Reshaping a nanobody against a DUF4259 protein

The starting design is a nanobody that rests all three of its binding loops, the CDRs, against an acidic, mostly helical face of a DUF4259 domain-containing protein from Bacillales. Every structure and binding outcome here comes from computation, and none has been measured.

Target sequence: MGTWGTDLWEDDFSCDVQEDWNHFMDEGMAPEKATQLILNEWLVELDDYDDDEERQPYEALLYIAVAALQLENEALQNTVKNKAIQLIDAGGDLPLWEDGDPADYEKRKKVLADFRSQLEKAKAN

Starting nanobody: EVQLVESGGGLVQPGGSLRLSCAASGFKFGGVKNIGWVRRAPGKGEELVAYLKQLIGSTDYADSVKGRFTISADISKNTAYLQMNSLRVEDTAVYYCAKRRLGGRYSFDHWGQGTLVTVSS

A model of the two together, with the target as the first chain:
Amino acid sequence: MGTWGTDLWEDDFSCDVQEDWNHFMDEGMAPEKATQLILNEWLVELDDYDDDEERQPYEALLYIAVAALQLENEALQNTVKNKAIQLIDAGGDLPLWEDGDPADYEKRKKVLADFRSQLEKAKAN
Amino acid sequence: EVQLVESGGGLVQPGGSLRLSCAASGFKFGGVKNIGWVRRAPGKGEELVAYLKQLIGSTDYADSVKGRFTISADISKNTAYLQMNSLRVEDTAVYYCAKRRLGGRYSFDHWGQGTLVTVSS
């Protein structure tokens, strides 16, 4: 995975999701519709992986990214919030960091914990 | 199994045009399936020359080919294309079609065998 830091938007995958989101916002699309399109299309792409261990960290990245974008746009949905928290609790995207610098793994773990806390406090509907 | 088969390479004079094709099997283009064209010139490393993001219809090109090359896809034929116009000698390379790797913005996990493009008088 292409990364240049440990924060939420410092990897290629999350930025690619954000690019799709920003395109839809620029077109005036409602956040709920953008969410639907992104999840439907991105989850289908993840199904190309036969191995659940390979798929699961990317599913976590996807829901973390969408939850963050919804939160930034005051449009957090309970279904997205709850799924993102569930996936963080199951390890999140940490398996993608296991073969790198151990300090980065620990930093990413804290980033996920902090975001989880932010999600728990956030209003959603 | 995922397979990518390039075709359309050959010998062309400077200023000429070629259209490369990339027939895919084992997956479908469309949606978020992102496709790139990568070239390798003699004595040089890999260069991403064109990239297509299907969901939003966005394209990106290397500065060296902007205005001359166009990437596209025909979803019904499960085929991607690279239209190369105003070809120059420095465009001589083996051209590869590549399928995007999840977790890498311009990182690829499947390549075709390559098709040789030679621009020479």
């Amino acid at each position: 995975m292409g990364t240049w830091g440990t924060d939420l938007w410092e990897d290629d995958f999350s930025c690619d999701v954000q690019e799709d989101w920003n395109h839809f916002m620029d077109e005036g699309m409602a956040p709920e519709k953008a969410t639907q399109l992104i999840l439907n299309e991105w989850l289908v792409e993840l199904d190309d992986y036969d191995d659940d261990e390979e798929r699961q960290p990317y599913e976590a990245l996807l829901y973390i990214a969408v939850a963050a974008l919804q939160l930034e746009n005051e449009a957090l949905q309970n279904t997205v919030k709850n799924k993102a928290i569930q996936l963080i609790d199951a390890g999140g995207d940490l398996p993608l960091w296991e073969d790198g610098d151990p300090a980065d793994y620990e930093k990413r773990k804290k980033v996920l914990a902090d975001f989880r806390s932010q999600l728990e406090k956030a209003k959603a509907n | 199994e995922v397979q990518l088969v390039e075709s359309g390479g050959g010998l062309v004079q400077p200023g000429g045009s070629l259209r490369l094709s990339c027939a895919a099997s084992g997956f479908k283009f469309g949606g978020v399936k992102n496709i790139g064209w990568v070239r390798r010139a003699p004595g040089k490393g890999e260069e991403l020359v064109a990239y297509l993001k299907q969901l939003i219809g966005s394209t990106d090109y290397a500065d060296s080919v902007k205005g001359r090359f166009t990437i596209s896809a025909d979803i019904s034929k499960n085929t991607a294309y690279l239209q190369m116009n105003s070809l120059r000698v420095e465009d001589t390379a083996v051209y590869y079609c590549a399928k995007r790797r999840l977790g890498g913005r311009y990182s690829f996990d499947h390549w075709g065998q390559g098709t040789l493009v030679t621009v020479s008088s």

Residues are numbered sequentially along each chain, not by an antibody scheme. In the nanobody's CDR1, Val32 lies against target Trp42 and Glu45, and Lys33 forms a salt bridge with Asp48. In CDR2, Lys53 pairs with target Asp16, Glu19 and Asp20, while Leu55 and Ile56 cover the area around target Phe24. In CDR3, Arg100 pairs with target Asp16, and Leu102 nestles among target Phe13, Trp42, Glu45, Leu46 and Tyr49.

The first variant, Lys33→Asn + Lys53→Ala, is a far poorer predicted binder. Both lysines formed salt bridges, which neither neutral replacement can make. Losing positive charge against an acidic surface is a plausible cause, though the variant cannot be placed reliably on the target.

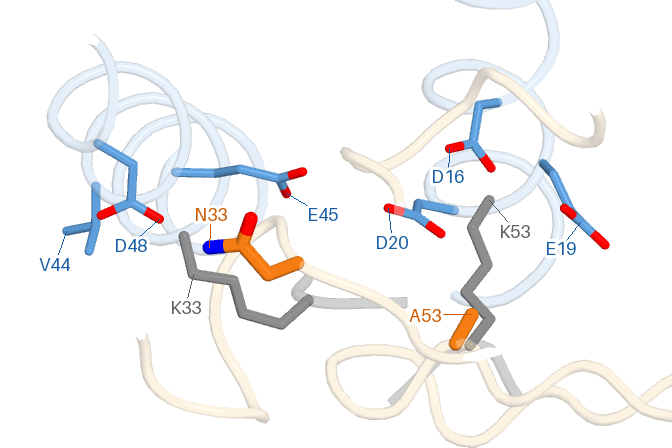
Lys33→Asn and Lys53→Ala laid onto the earlier pose near target Asp16, Glu19, Asp20 and Asp48, with old side chains gray, new ones orange and target residues blue. The close-ups each come from a single predicted structure, whose polar contacts are dashed; the text counts only contacts that most of the models share.

With Leu55→Lys + Gly103→Asp, predicted binding is far weaker than for the start, and no dependable pose emerges. Leu55 lay against target Asp20, Phe24 and Glu41, while Gly103 grazed Asp12 and its neighbors. Lysine may suit the partly hydrophobic patch poorly, or aspartate may repel Asp12.

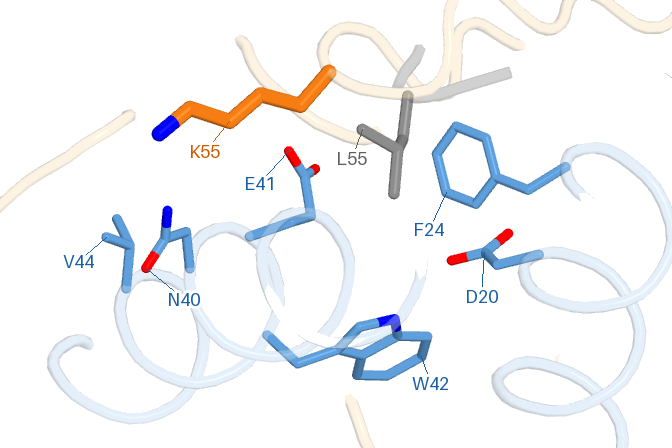
Leu55→Lys beside target Asp20, Phe24 and Glu41.

Leu102→Pro + Tyr106→Asp scores about level with the start, which stays the best design so far. Proline keeps contact with target Phe13 and Glu45 but gives up Trp42, Leu46 and the backbone hydrogen bond to Tyr49. Binder position 106 makes no lasting contact either way. The contacts do not explain why the losses cost so little.

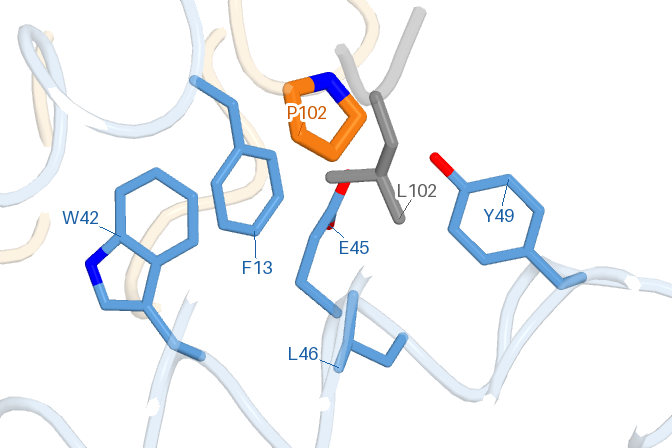
Leu102→Pro among target Phe13, Trp42, Glu45, Leu46 and Tyr49.

Val32→Tyr + Lys53→Thr is predicted to diminish binding greatly. A bulky ring replaces the valine beside target Trp42 and Glu45, and threonine cannot reproduce the lysine's salt bridges. With the pose uncertain, this variant alone cannot separate the two effects.

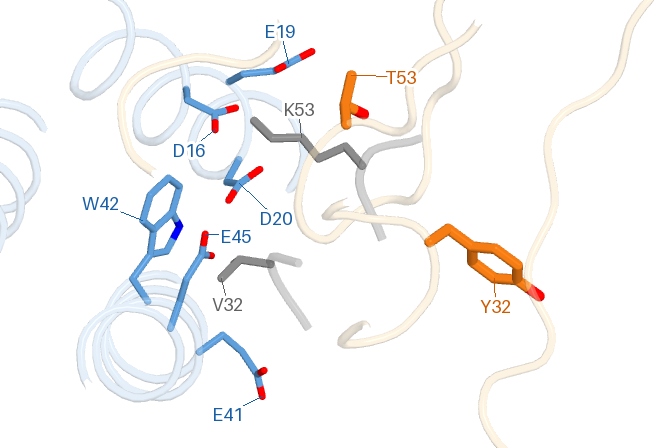
Val32→Tyr and Lys53→Thr laid onto the earlier pose near target Asp16, Glu19, Asp20, Trp42 and Glu45.

Gly31→Arg is inferior to the start by the score. The glycine only brushed target Glu41, and the variant has no trustworthy pose. Perhaps the loop needs glycine's small size or flexibility here more than it needs a positive charge.

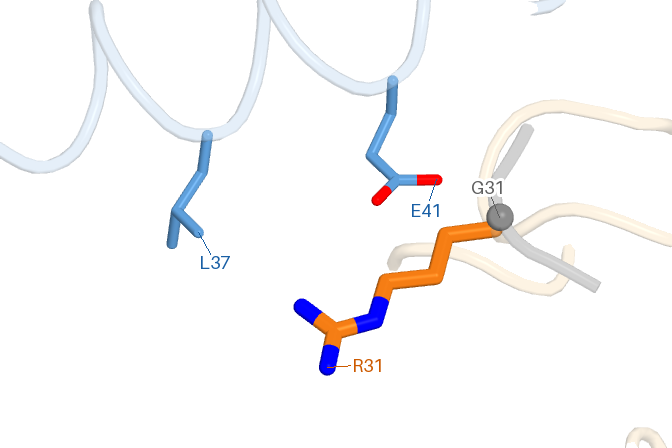
Gly31→Arg near target Leu37 and Glu41.

Val32→Tyr on its own leaves predicted binding about unchanged and is not kept. The tyrosine leans on target Glu41 instead of Trp42 and Glu45. Since this is tolerated, Lys53→Thr was probably the damaging half of the earlier pair.

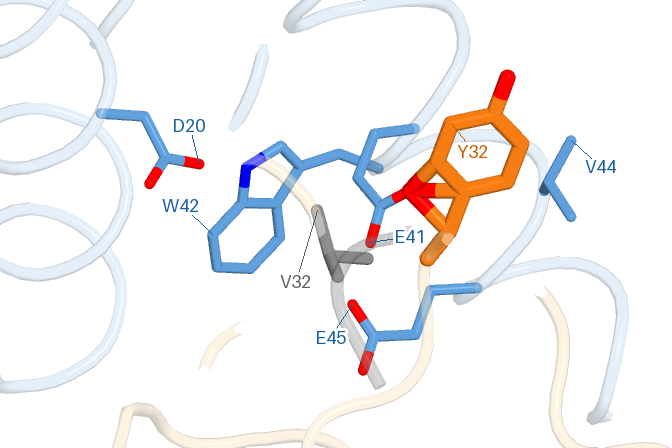
Val32→Tyr with target Glu41, Trp42 and Glu45.

Lys53→Gln + Leu102→Trp makes a much poorer predicted binder, with no reliable placement. Tryptophan may crowd the space leucine filled between target Phe13 and Tyr49. However, binder position 53 again loses its charge, which could be explanation enough.

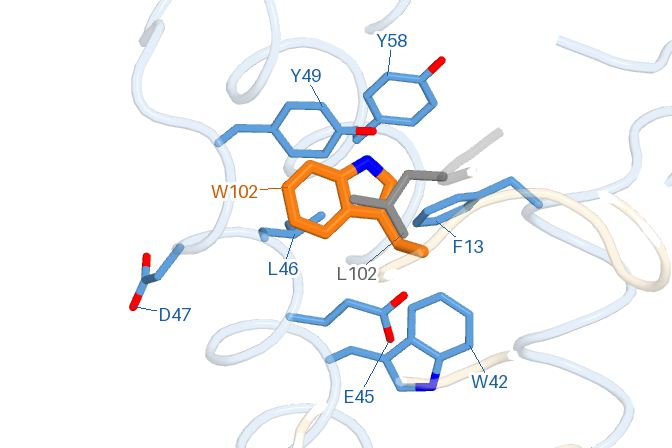
Leu102→Trp laid onto the earlier pose among target Phe13, Trp42, Leu46, Tyr49 and Tyr58.

For Phe29→Ser + Lys53→Arg, predicted binding is stronger, making this the best design so far. Phe29 had no stable contact, whereas serine sits against target Val44 and Glu45 and hydrogen-bonds to Asp48 through both backbone and side chain. CDR1 changes its grip: binder Phe27 and Lys28 now reach the target around Asp47 and Asp48, while Val32 loses its contacts and Lys33 leaves Asp48. Arg53 keeps the salt bridges to target Glu19 and Asp20 and a hydrogen bond to the Asp16 backbone. Both substitutions are carried forward, though this variant cannot divide the credit.

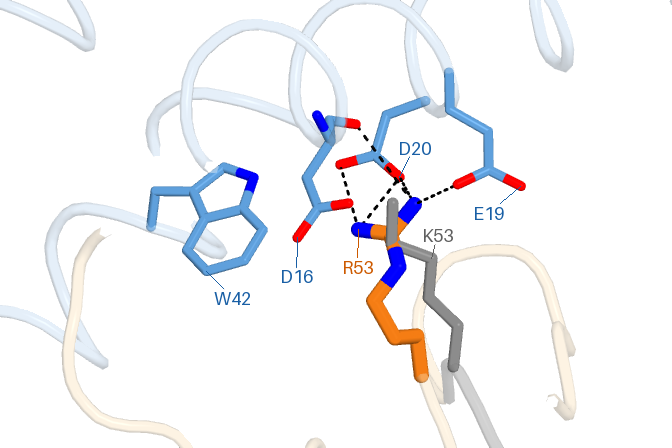
Lys53→Arg with target Asp16, Glu19, Asp20 and Trp42.

Adding Gly104→Ser is predicted to boost binding, and it is kept. Like the glycine, serine only skims target Asp12, but neighboring binder Arg105 now settles against that residue. The benefit may be indirect, through the shape or stiffness of CDR3.

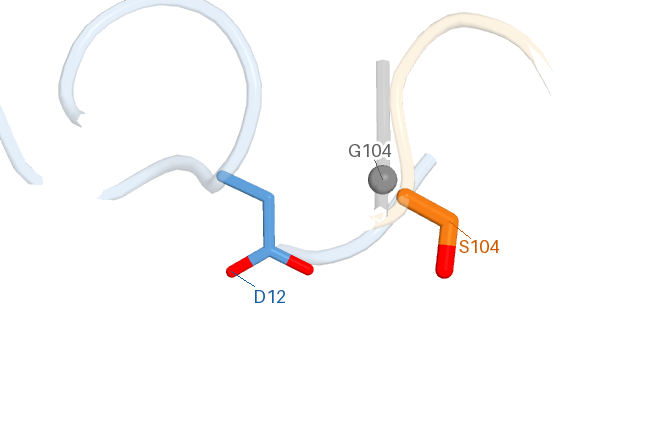
Gly104→Ser near target Asp12.

Ser29→Phe + Leu102→Pro is a poorer predicted binder than the best design so far. The pose shifts, binder residues 27 to 29 release the area around target Asp48, and Val32 returns to Trp42 and Glu45. Proline also touches Trp42 and Glu45, abandoning leucine's contacts with target Phe13, Leu46, Tyr49 and Tyr58. Either substitution could contribute, although proline was tolerated in an earlier pair.

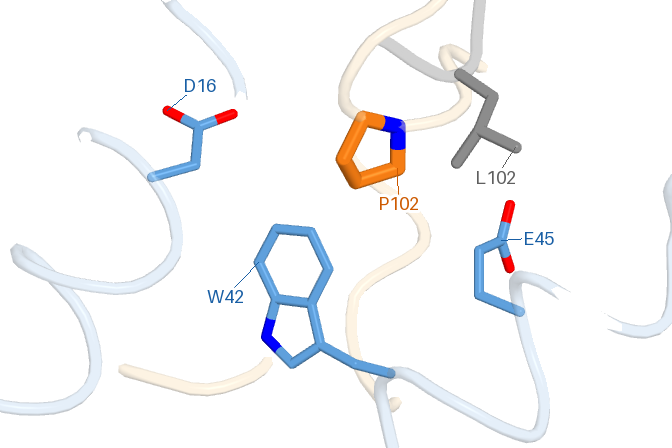
Leu102→Pro near target Asp16, Trp42 and Glu45, with the old binder laid onto the new pose.

With Ser29→Phe alone, predicted binding is weaker. The serine's hydrogen bonds to target Asp48 vanish, along with the contacts of binder Phe27 and Lys28. This isolates a benefit of serine over phenylalanine, probably because it helps seat this stretch of CDR1 at the end of the target helix.

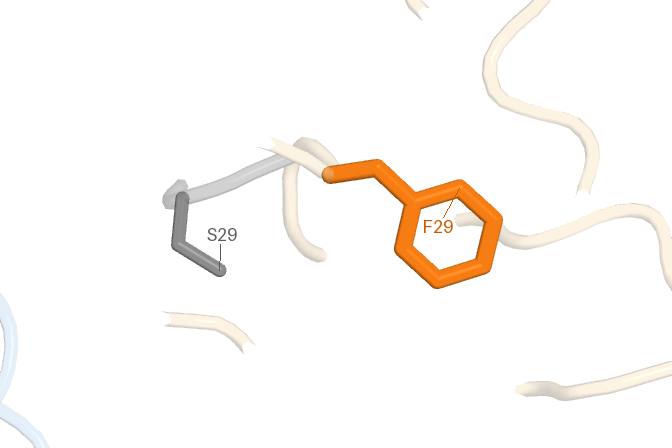
Ser29→Phe with the old binder laid onto the new pose and no target residue close enough to draw.

Arg53→Asn + Ile56→Leu is far inferior by the score. Asparagine retains none of arginine's hold on target Asp16, Glu19 and Asp20, while Leu56 keeps Asp20 and His23 but loses Glu19. CDR3 contacts rearrange too. Every variant that neutralizes position 53 has fared much worse, which suggests the charge matters, although each carried a second substitution.

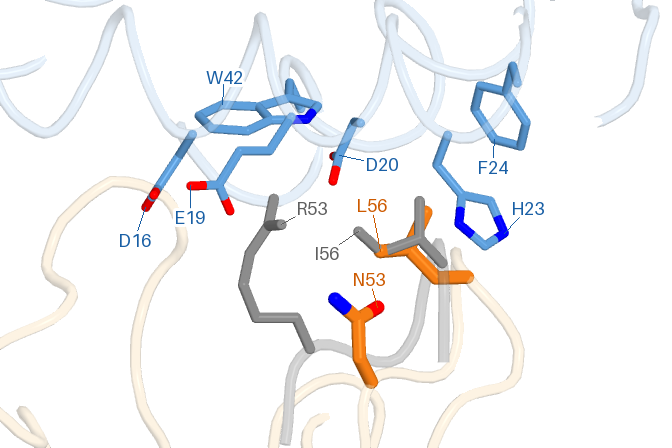
Arg53→Asn and Ile56→Leu with target Asp16, Glu19, Asp20, His23 and Phe24.

Ser29→Arg + Asn34→Leu is a comparable predicted binder and is not adopted. Arg29 touches target Val44 but loses the bonds to Asp48. Binder position 34 trades a hydrogen bond to Glu45 for packing against target Trp42 and Glu45, so a gain there may offset a loss at 29.

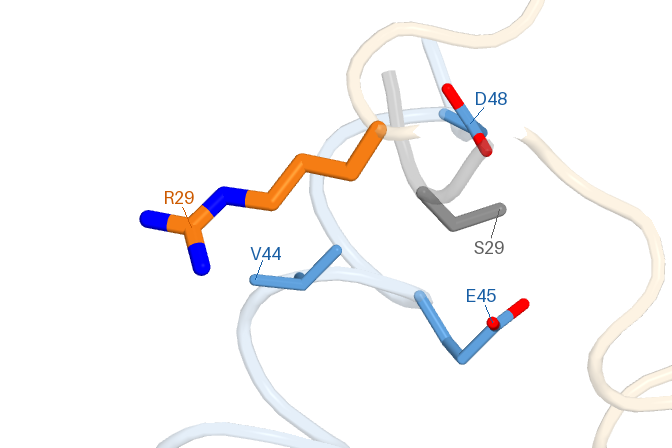
Ser29→Arg beside target Val44, Glu45 and Asp48.

Ser29→Phe + Leu55→Phe is predicted to diminish binding. Phe55 keeps leucine's partners and extends to target Leu37 and Ile38, but CDR1 again lets go of Asp47 and Asp48. Ser29→Phe was unfavorable alone, so the worth of the larger ring at 55 remains unclear.

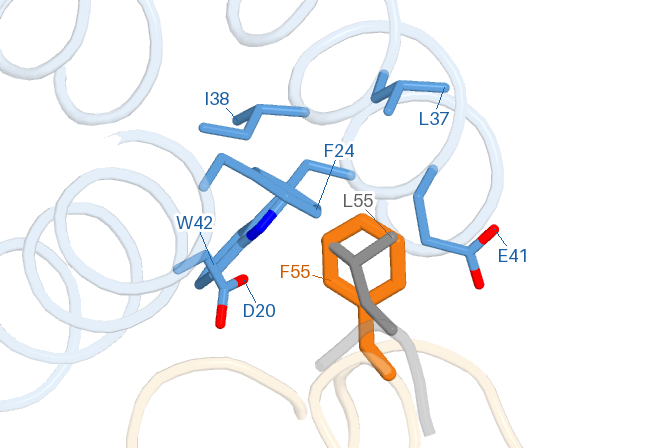
Leu55→Phe among target Asp20, Phe24, Leu37, Ile38 and Glu41.

With Lys33→Arg + Ser58→Lys, predicted binding is far stronger, and both substitutions join the best design so far. Arg33 preserves the salt bridge that Lys33 now makes with target Glu41 and also lies along Val44 and Glu45. Ser58 scarcely reached target Glu19, whereas lysine rests against it and forms a salt bridge. Binder Lys99 also gains a salt bridge to Asp48. Wider pairing with the target's acids likely explains the gain, but neither substitution is tested alone.

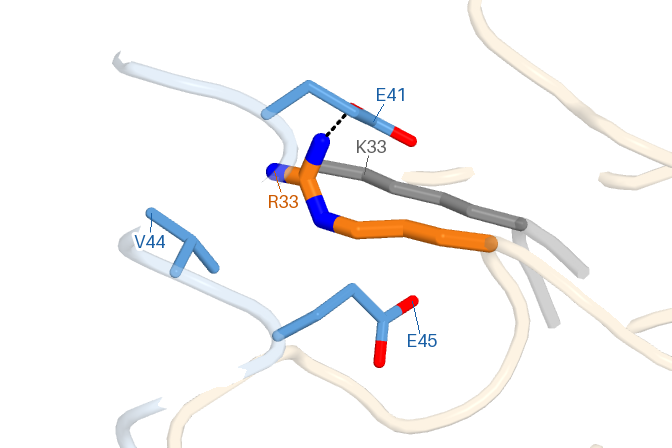
Lys33→Arg with target Glu41, Val44 and Glu45.

Arg100→Lys gives a poorer predicted binder. The salt bridge to target Asp16 disappears, and the lysine merely grazes Tyr49. Binder Arg33 also loses its packing, and Lys99 its bridge to Asp48. The charge is unchanged, so arginine's reach and broad guanidinium group probably matter here.

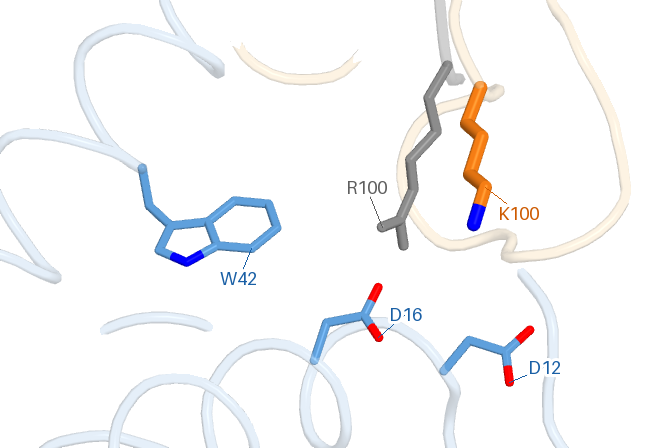
Arg100→Lys near target Asp12, Asp16 and Trp42.

The best design overall carries Phe29→Ser + Lys33→Arg + Lys53→Arg + Ser58→Lys + Gly104→Ser. It is a far better predicted binder than the start, and its interface is modelled with confidence.

Final nanobody: EVQLVESGGGLVQPGGSLRLSCAASGFKSGGVRNIGWVRRAPGKGEELVAYLRQLIGKTDYADSVKGRFTISADISKNTAYLQMNSLRVEDTAVYYCAKRRLGSRYSFDHWGQGTLVTVSS

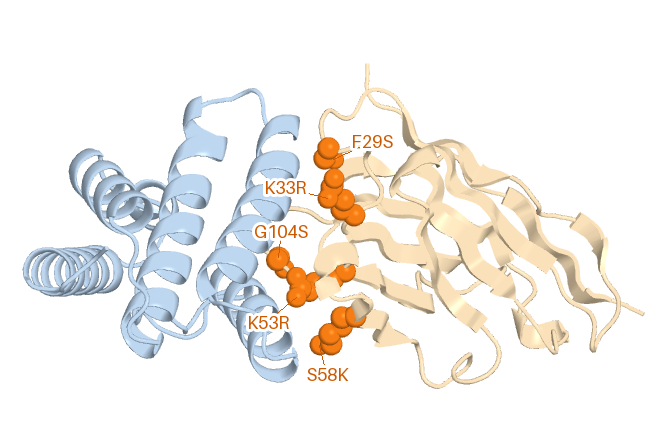
The whole final complex, with the target pale blue, the binder pale orange and side chains that differ from the start as orange spheres.

Against this target, the predictions favor long, positive side chains placed where they can reach the acids. On the binder, that means arginine or lysine at 53 for target Glu19 and Asp20, arginine at 100 for Asp16, and Arg33 together with Lys58 for Glu41 and Glu19. They also favor serine at 29, which hydrogen-bonds to target Asp48, and serine over glycine at 104. Binder Leu55 and Ile56 supply hydrophobic contact around target Phe24, as Leu102 does around Phe13 and Tyr49, though position 102 shows some tolerance.

The predictions argue against neutralizing binder position 53, putting phenylalanine at 29, or combining Lys55 with Asp103. Arginine at 31 and lysine at 100 are also disfavored, so even on this acidic surface a positive charge is expected to help only when its position and shape fit.